Substitutions in a minibinder against a fungal hypersensitive response-inducing protein

The target was a hypersensitive response-inducing protein from the fungal order Magnaporthales, and the sequence used may represent only one domain of it.

Target sequence: MQFLSALLLAGSASAASLQARQYPLLYVSNFTAACIPHSVRCTYSFGLDSQPSLGWKPTACNITLNGPDRLPNVTQAACERTFHFDVNTTAADAGLDLTVWQWPNSRTYQNYCHHIPGDQLIIEDHGAVQTQRYIGPTDFQVTVADCHNS

The binder was a helical miniprotein of 93 residues.

Starting sequence: SESIKDFLMDRADELLEDFDPEFAEKVKEAMEELAERYEAAADSDDSDESEELRQQEMFQIMILMDEMEEYAKELGPEAEEAFLEFMEAFRNQ

This is the structural model for those sequences.
């Protein structure tokens, strides 16, 4: 809590920008989601970062779980640094809703959301099996505002 | 307010630059960004919206602090100790 007080005093002379920001947000990087051909398993993997321009190593989020062949729902998968994520399939466009949050031993937390439209998911033909894979942008944002708009 | 910002920037140089001058610069950039975000939230015309934005920025600040600490851990235990000393100096302001 003292950090906020010190930051307020340190930043008081700023030439404040009037540009509205989409506050608050996190950056997703290297996002991948695919079901493994000839396996019951599917994977989700991505990095989280509050400010990628600083070059820190992103927080790693990943899970391997049972499909098969189609990307499954995920409930409260654990990431590094006490982050967690959900993935929920959406009936309206056959897409995915990604939700992330951090739970650092506090009961207070904030959700960040992003919708993946279904046209960013394809079904690949591997001969005997057909598996789902994400082909959209590997880098995008999750925002609090996108949670509230649902 | 200005003197506290200068103090923190000087502490980052003193405590962190010897281990990784690029890390020291990134810490200072992060502190500047946090200050800008917090001031932008405080400048809202709607006092209720401004309070909500400040609470949301508190969560962003905590995330960024966690990221800096984790980066210091990756540099090694001496860098981690130096960063914790920086945080202690920050906390005592």
């Amino acid at each position: 809590m003292q950090f906020l007080s010190a930051l307020l005093l340190a930043g008081s002379a700023s030439a404040a920008s009037l540009q509205a920001r989409q506050y608050p947000l996190l950056y997703v990087s290297n996002f991948t989601a695919a079901c493994i051909p000839h396996s019951v398993r599917c994977t989700y993997s991505f990095g989280l970062d509050s400010q990628p321009s600083l070059g820190w190593k992103p927080t790693a989020c990943n899970i391997t779980l049972n499909g098969p062949d189609r990307l499954p729902n995920v409930t409260q998968a654990a990431c590094e640094r006490t982050f967690h994520f959900d993935v929920n399939t959406t009936a309206a466009d056959a897409g995915l809703d990604l939700t992330v949050w951090q739970w650092p031993n506090s009961r207070t937390y904030q959700n960040y959301c992003h919708h993946i439209p279904g046209d960013q998911l394809i079904i690949e033909d591997h001969g005997a099996v057909q598996t789902q894979r994400y082909i959209g942008p590997t880098d995008f944002q999750v925002t609090v505002a996108d949670c509230h708009n649902s | 307010s200005e003197s506290i910002k200068d103090f923190l920037m000087d502490r980052a140089d003193e405590l962190l630059e010897d281990f990784d001058p690029e890390f020291a610069e990134k810490v200072k950039e992060a502190m500047e960004e946090l200050a800008e975000r917090y001031e932008a939230a405080a400048d809202s015309d709607d006092s209720d919206e401004s309070e909500e934005l400040r609470q949301q920025e508190m969560f962003q600040i905590m995330i960024l602090m966690d990221e800096m600490e984790e980066y210091a851990k990756e540099l090694g235990p001496e860098a981690e100790e130096a960063f914790l000393e920086f945080m202690e100096a920050f906390r005592n302001q």

The site on the target included strand residues such as L25, L26, F83, Q102 and Y112, loop residues such as Y23, P24, S50, Q51, W56 and Q110, and the helical residues R21 and L54. The starting binder faced it with its second and third helices and also touched the target's hydrophobic N-terminal stretch. All structures and outcomes here were computed rather than measured, with binding assessed from models of the complex. Each step altered the reference, meaning the best design so far, and was compared with it.

Step 1 was A35→F + L64→I. In the binder's second helix, A35 only grazed the target's L7 and G11, while L64 in the third lay lightly against the target's S50, L54 and W56. Computed binding stayed about the same, and the starting design remained the reference. F35 found no lasting partner, I64 just brushed the target's S50, and the binder shifted, losing a salt bridge from its E33 to the target's R21. Neither new side chain appeared to add useful packing.

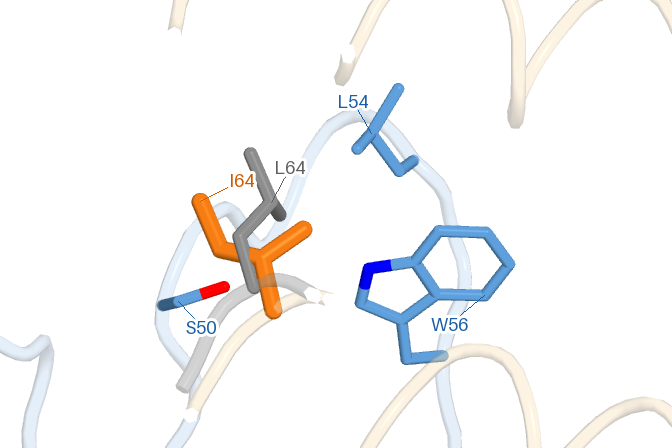
The binder's L64→I beside target residues S50, L54 and W56, with the old side chain gray, the new one orange and the target's residues blue. The close-ups each come from a single predicted structure, whose polar contacts are dashed; the discussion ignores those that don't recur across predictions.

Step 2 tried I4→Y in the first helix, where the isoleucine rested on the target's L9. There was no real change in computed binding, so the reference stood. The tyrosine made no stable contact, and the binder moved, giving up contacts with the target's A10, G11 and R21. Since these losses cost so little, this part of the starting interface was probably dispensable.

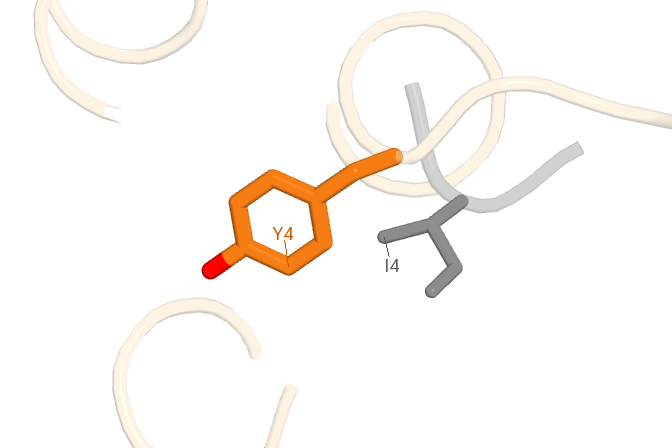
I4→Y, with the old binder laid onto the new pose and no target residue near enough to be drawn.

In step 3 the substitution was Q60→R, in the third helix. The glutamine lay against the target's P24 and Y112, and formed hydrogen bonds to Y112 and the backbone of L25. Computed binding went down sharply, and the variant was dropped. It could not be placed reliably on the target, so its contacts were unknown. A glutamine amide can both donate and accept hydrogen bonds, whereas arginine is longer, charged and only a donor, which plausibly made it a poor fit.

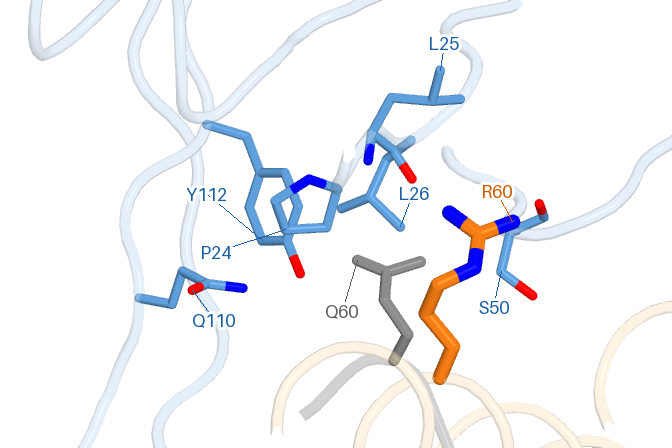
Q60→R laid onto the earlier design's pose, among target residues P24, L25, L26, S50, Q110 and Y112.

Step 4 made M68→H, further along the same helix, where methionine leaned on the target's W56. A large fall in computed binding followed, leaving the reference unchanged. No trustworthy pose emerged. The flexible, nonpolar methionine can mould itself to a tryptophan ring, and a more rigid, polar histidine presumably could not replace it.

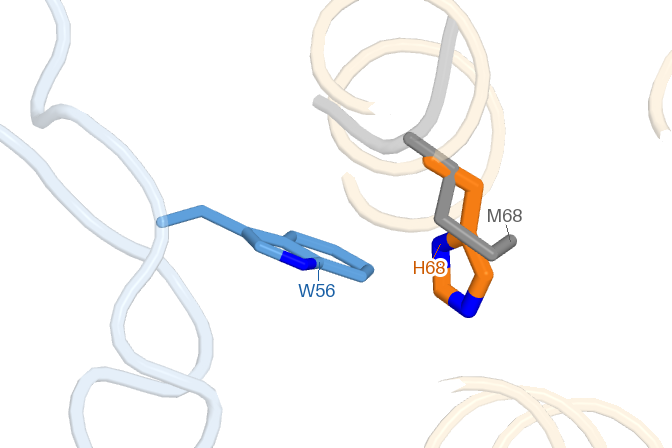
M68→H next to the target's W56.

Step 5 combined S1→A + M68→K. The binder's N-terminal serine shared a backbone hydrogen bond with the target's A10, and M68 again started from its contact with W56. Computed binding went far down, and the pair was discarded. The binder's placement was again uncertain. The two substitutions could not be separated, but together with step 4 the result suggested that position 68 tolerated polar side chains badly.

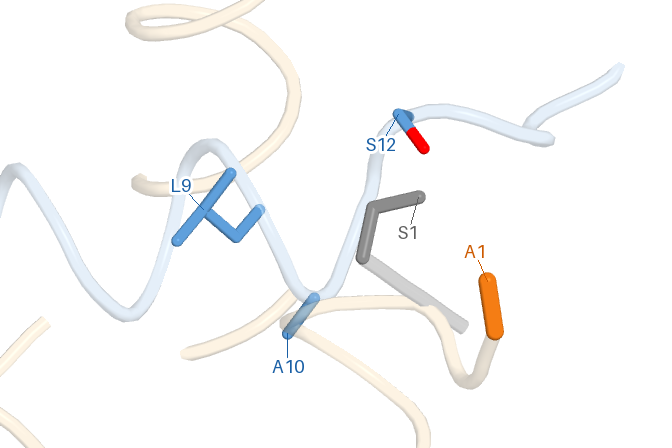
S1→A laid onto the earlier design's pose, with target residues L9, A10 and S12.

Step 6 introduced I63→D in the third helix, whose isoleucine sat on the target's L26, F83 and Y112. This sent computed binding steeply down, and the reference was retained. The model offered no dependable arrangement of the complex. Aspartate would have removed nonpolar packing and set a charge against a hydrophobic patch, a likely reason for the loss.

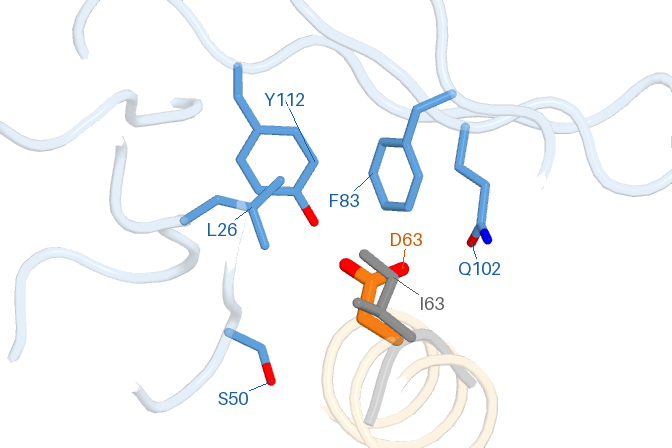
I63→D laid onto the earlier design's pose, surrounded by target residues L26, S50, F83, Q102 and Y112.

Step 7 paired A30→G + Y71→K. A30, in the second helix, made only glancing contact with the target's L54 and W56, and Y71, in the third, lay against W56. Computed binding went up by a large margin, and the design carrying both substitutions became the reference. G30 formed a backbone hydrogen bond to the target's Q51, while K71 kept the contact with W56. The binder also shifted, releasing the target's L9 and A10 and the salt bridge to R21. Removing a methyl group may have let the helix approach more closely, and lysine can lay its long chain across an aromatic ring, but neither substitution was tested alone.

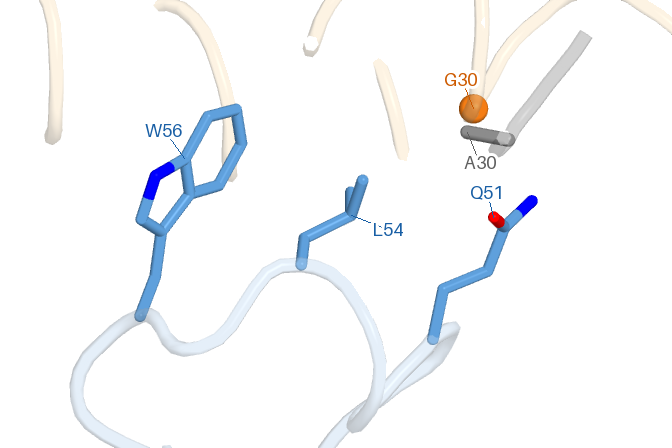
A30→G with target residues Q51, L54 and W56.

Step 8 applied R37→L + K71→Y to this new reference. R37, in the second helix, rested on the target's Y23, and K71 on W56. Computed binding went down heavily, so neither substitution was kept. L37 merely skimmed the target's R21, although Y71 still met W56. The shifted binder gained some packing around W56 but lost the hydrogen bonds from G30 to the target's Q51 and from D66 to the target's Q102. Leucine's shorter reach, the tyrosine's bulk, or both may have been responsible.

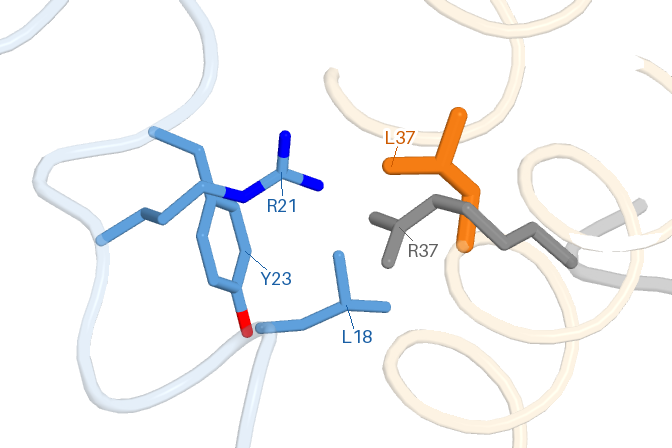
R37→L near target residues L18, R21 and Y23.

Step 9 was E29→A + K71→Y. E29, also in the second helix, lay against the target's L54, and K71 against W56. The pair brought computed binding down and was set aside. A29 hardly reached L54, Y71 stayed on W56, and the hydrogen bond from G30 to Q51 vanished again as the binder moved. Both variants that restored tyrosine had lost this bond, hinting that lysine better suited the pose, although each carried a second substitution.

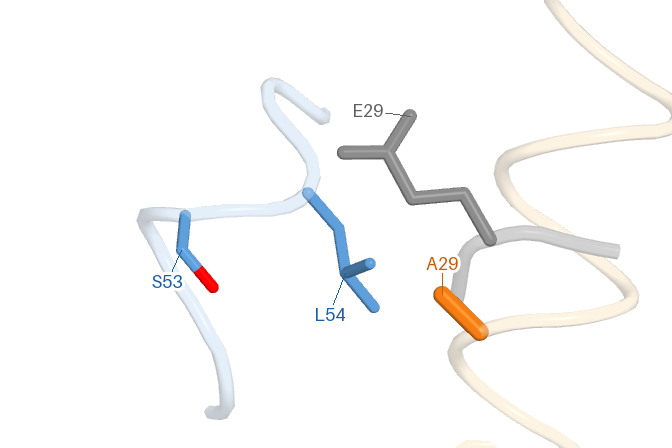
E29→A beside target residues S53 and L54.

Step 10 tested R37→W alone, replacing the arginine that lay on the target's Y23. Computed binding went down, and the reference held. Tryptophan also rested on Y23, but the pose changed and the binder's Q60 no longer packed against the target's Y112. The contacts did not clearly explain the decline. With step 8, it suggested that a long, flexible, polar side chain served here better than a hydrophobic one.

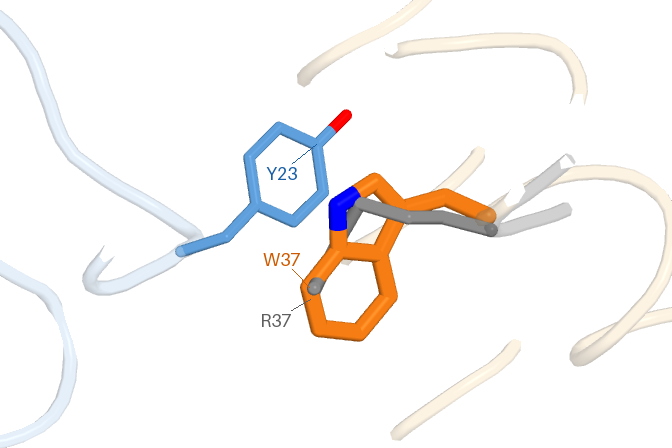
R37→W next to the target's Y23.

Step 11 changed neighbours in the third helix, F59→L + Q60→N. F59 covered the target's T108, Y109 and Q110, while Q60 touched Y23, P24 and Y112 and hydrogen-bonded to Y112 and the L25 backbone. The result was a large drop in computed binding, and the variant went no further. In the altered pose, L59 kept T108 and Q110 but missed Y109. N60 retained P24 and the bond to Y112, but not the bond to L25. Both side chains had probably become too small to span their partners, though their separate costs were unknown.

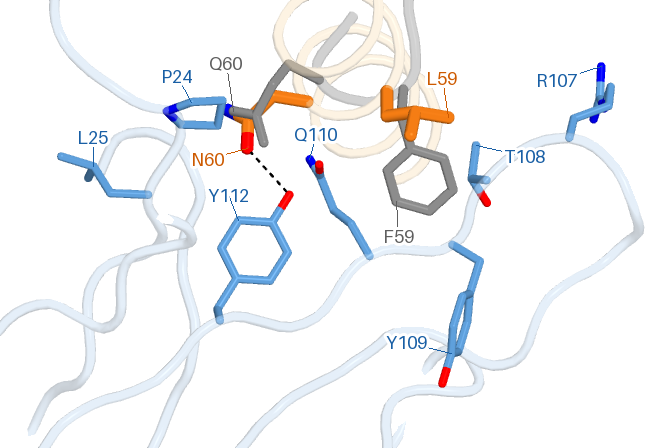
F59→L + Q60→N among target residues P24, L25, R107, T108, Y109, Q110 and Y112.

Step 12 made Q56→L in the third helix, where the binder's glutamine lay against the target's P24 and Q110. Down went computed binding, and the reference stayed as it was. Leucine kept both partners and added the target's Y23, but the binder shifted, so that its R37 and Q60 left Y23 and Q60 stopped packing on Y112. A polar amide may have been more comfortable beside Q110, though the contacts left the cause uncertain.

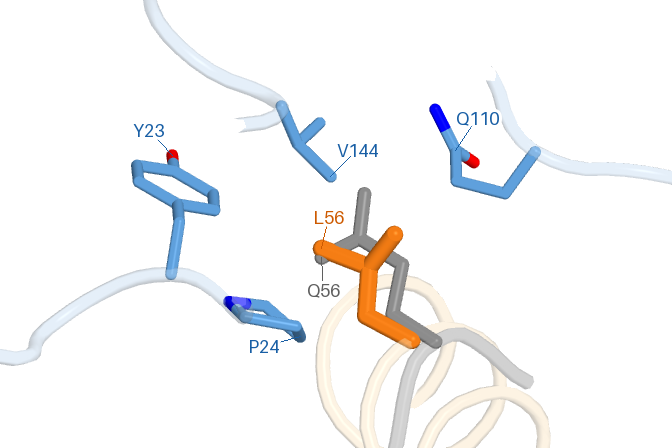
Q56→L with target residues Y23, P24, Q110 and V144.

Step 13 turned to F23→M in the second helix, whose phenylalanine packed against the target's W56. Computed binding went down here too, and phenylalanine was retained. Methionine still touched W56, and the binder's V27 and E67 joined it. However, the binder's K26 left W56, its E29 left L54, and its G30 lost the bond to Q51. The rigid aromatic ring may have helped to hold the helix in position for those contacts.

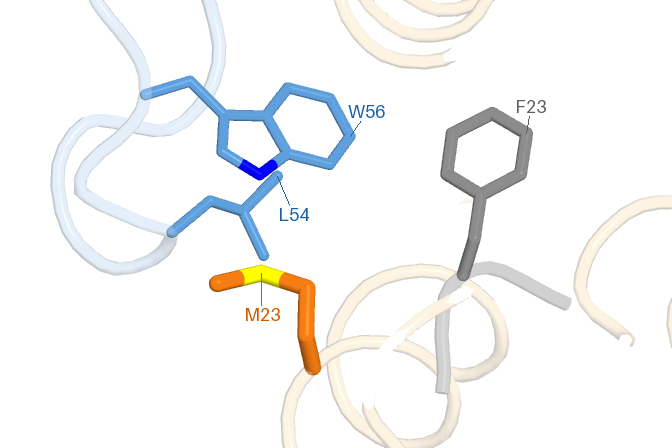
F23→M, with the old binder laid onto the new pose, beside target residues L54 and W56.

In step 14 the substitution was E57→W, in the third helix, where the glutamate touched the target's Y23. Computed binding went up, and this variant took over as the reference. Tryptophan spread across the target's R21, Q22, Y23 and P24 and hydrogen-bonded to the Q22 backbone. As the binder adjusted, its R37 moved from Y23 to R21, bonding to that residue's backbone, and its L53 settled on Y23. The broad ring, with its hydrogen-bond donor, probably suited this stretch better than a carboxylate did. Q60 lost its packing on Y23 and Y112, showing that this loss alone did not account for the earlier declines.

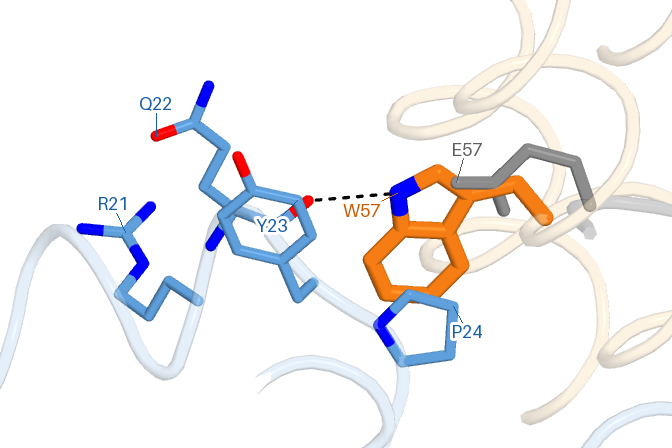
E57→W against target residues R21, Q22, Y23 and P24.

Step 15 tried S50→N in the binder's third helix, at a serine with no consistent target contact. Computed binding was essentially unchanged, and the substitution was not adopted. Asparagine hydrogen-bonded to the target's R21, and the binder's E49 formed a salt bridge with the same arginine, while its R37 moved from R21 to Q22. The new polar contacts seemed to replace existing ones without adding to the total.

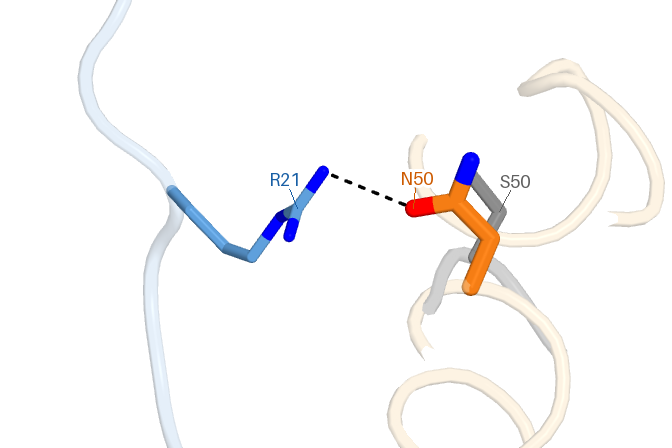
The binder's S50→N beside the target's R21.

The best design overall was therefore the one from step 14, carrying A30→G + E57→W + Y71→K. Its computed binding was far above that of the start, and its interface was modelled with confidence.

Final sequence: SESIKDFLMDRADELLEDFDPEFAEKVKEGMEELAERYEAAADSDDSDESEELRQQWMFQIMILMDEMEEKAKELGPEAEEAFLEFMEAFRNQ

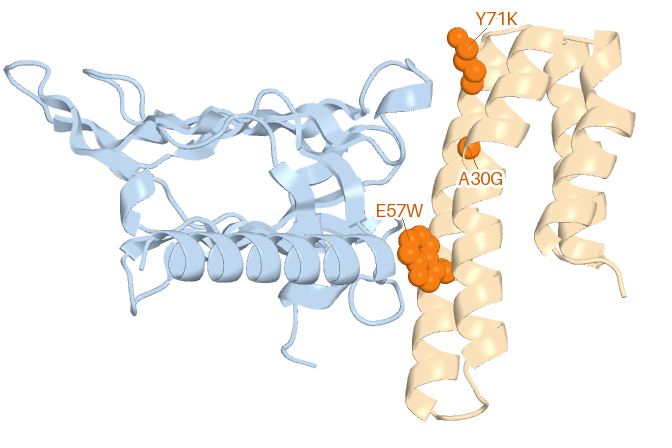
The whole final complex, with the target pale blue, the binder pale orange and the side chains that differ from the start shown as orange spheres.

The predictions favored a binder that gripped this target with its second and third helices, with no need for the target's N-terminal stretch. On the third helix they favored glutamine at 60, able to bond to both the target's L25 backbone and Y112, and a hydrophobic residue at 63 against Y112. They also favored tryptophan at 57 across the target's R21 to P24, glutamine over leucine at 56 and, less certainly, phenylalanine at 59. Around the target's W56, they preferred the binder's aromatic F23 and nonpolar M68, together with G30 and K71, which were supported only as a pair. Arginine was the preferred residue at 37, near the target's R21.

The changes to avoid, by these predictions, were a charge at 63, a polar side chain at 68, arginine or probably a shorter amide at 60, and hydrophobic replacements at 37 or 56. Extra polar contacts from position 50 brought no computed gain.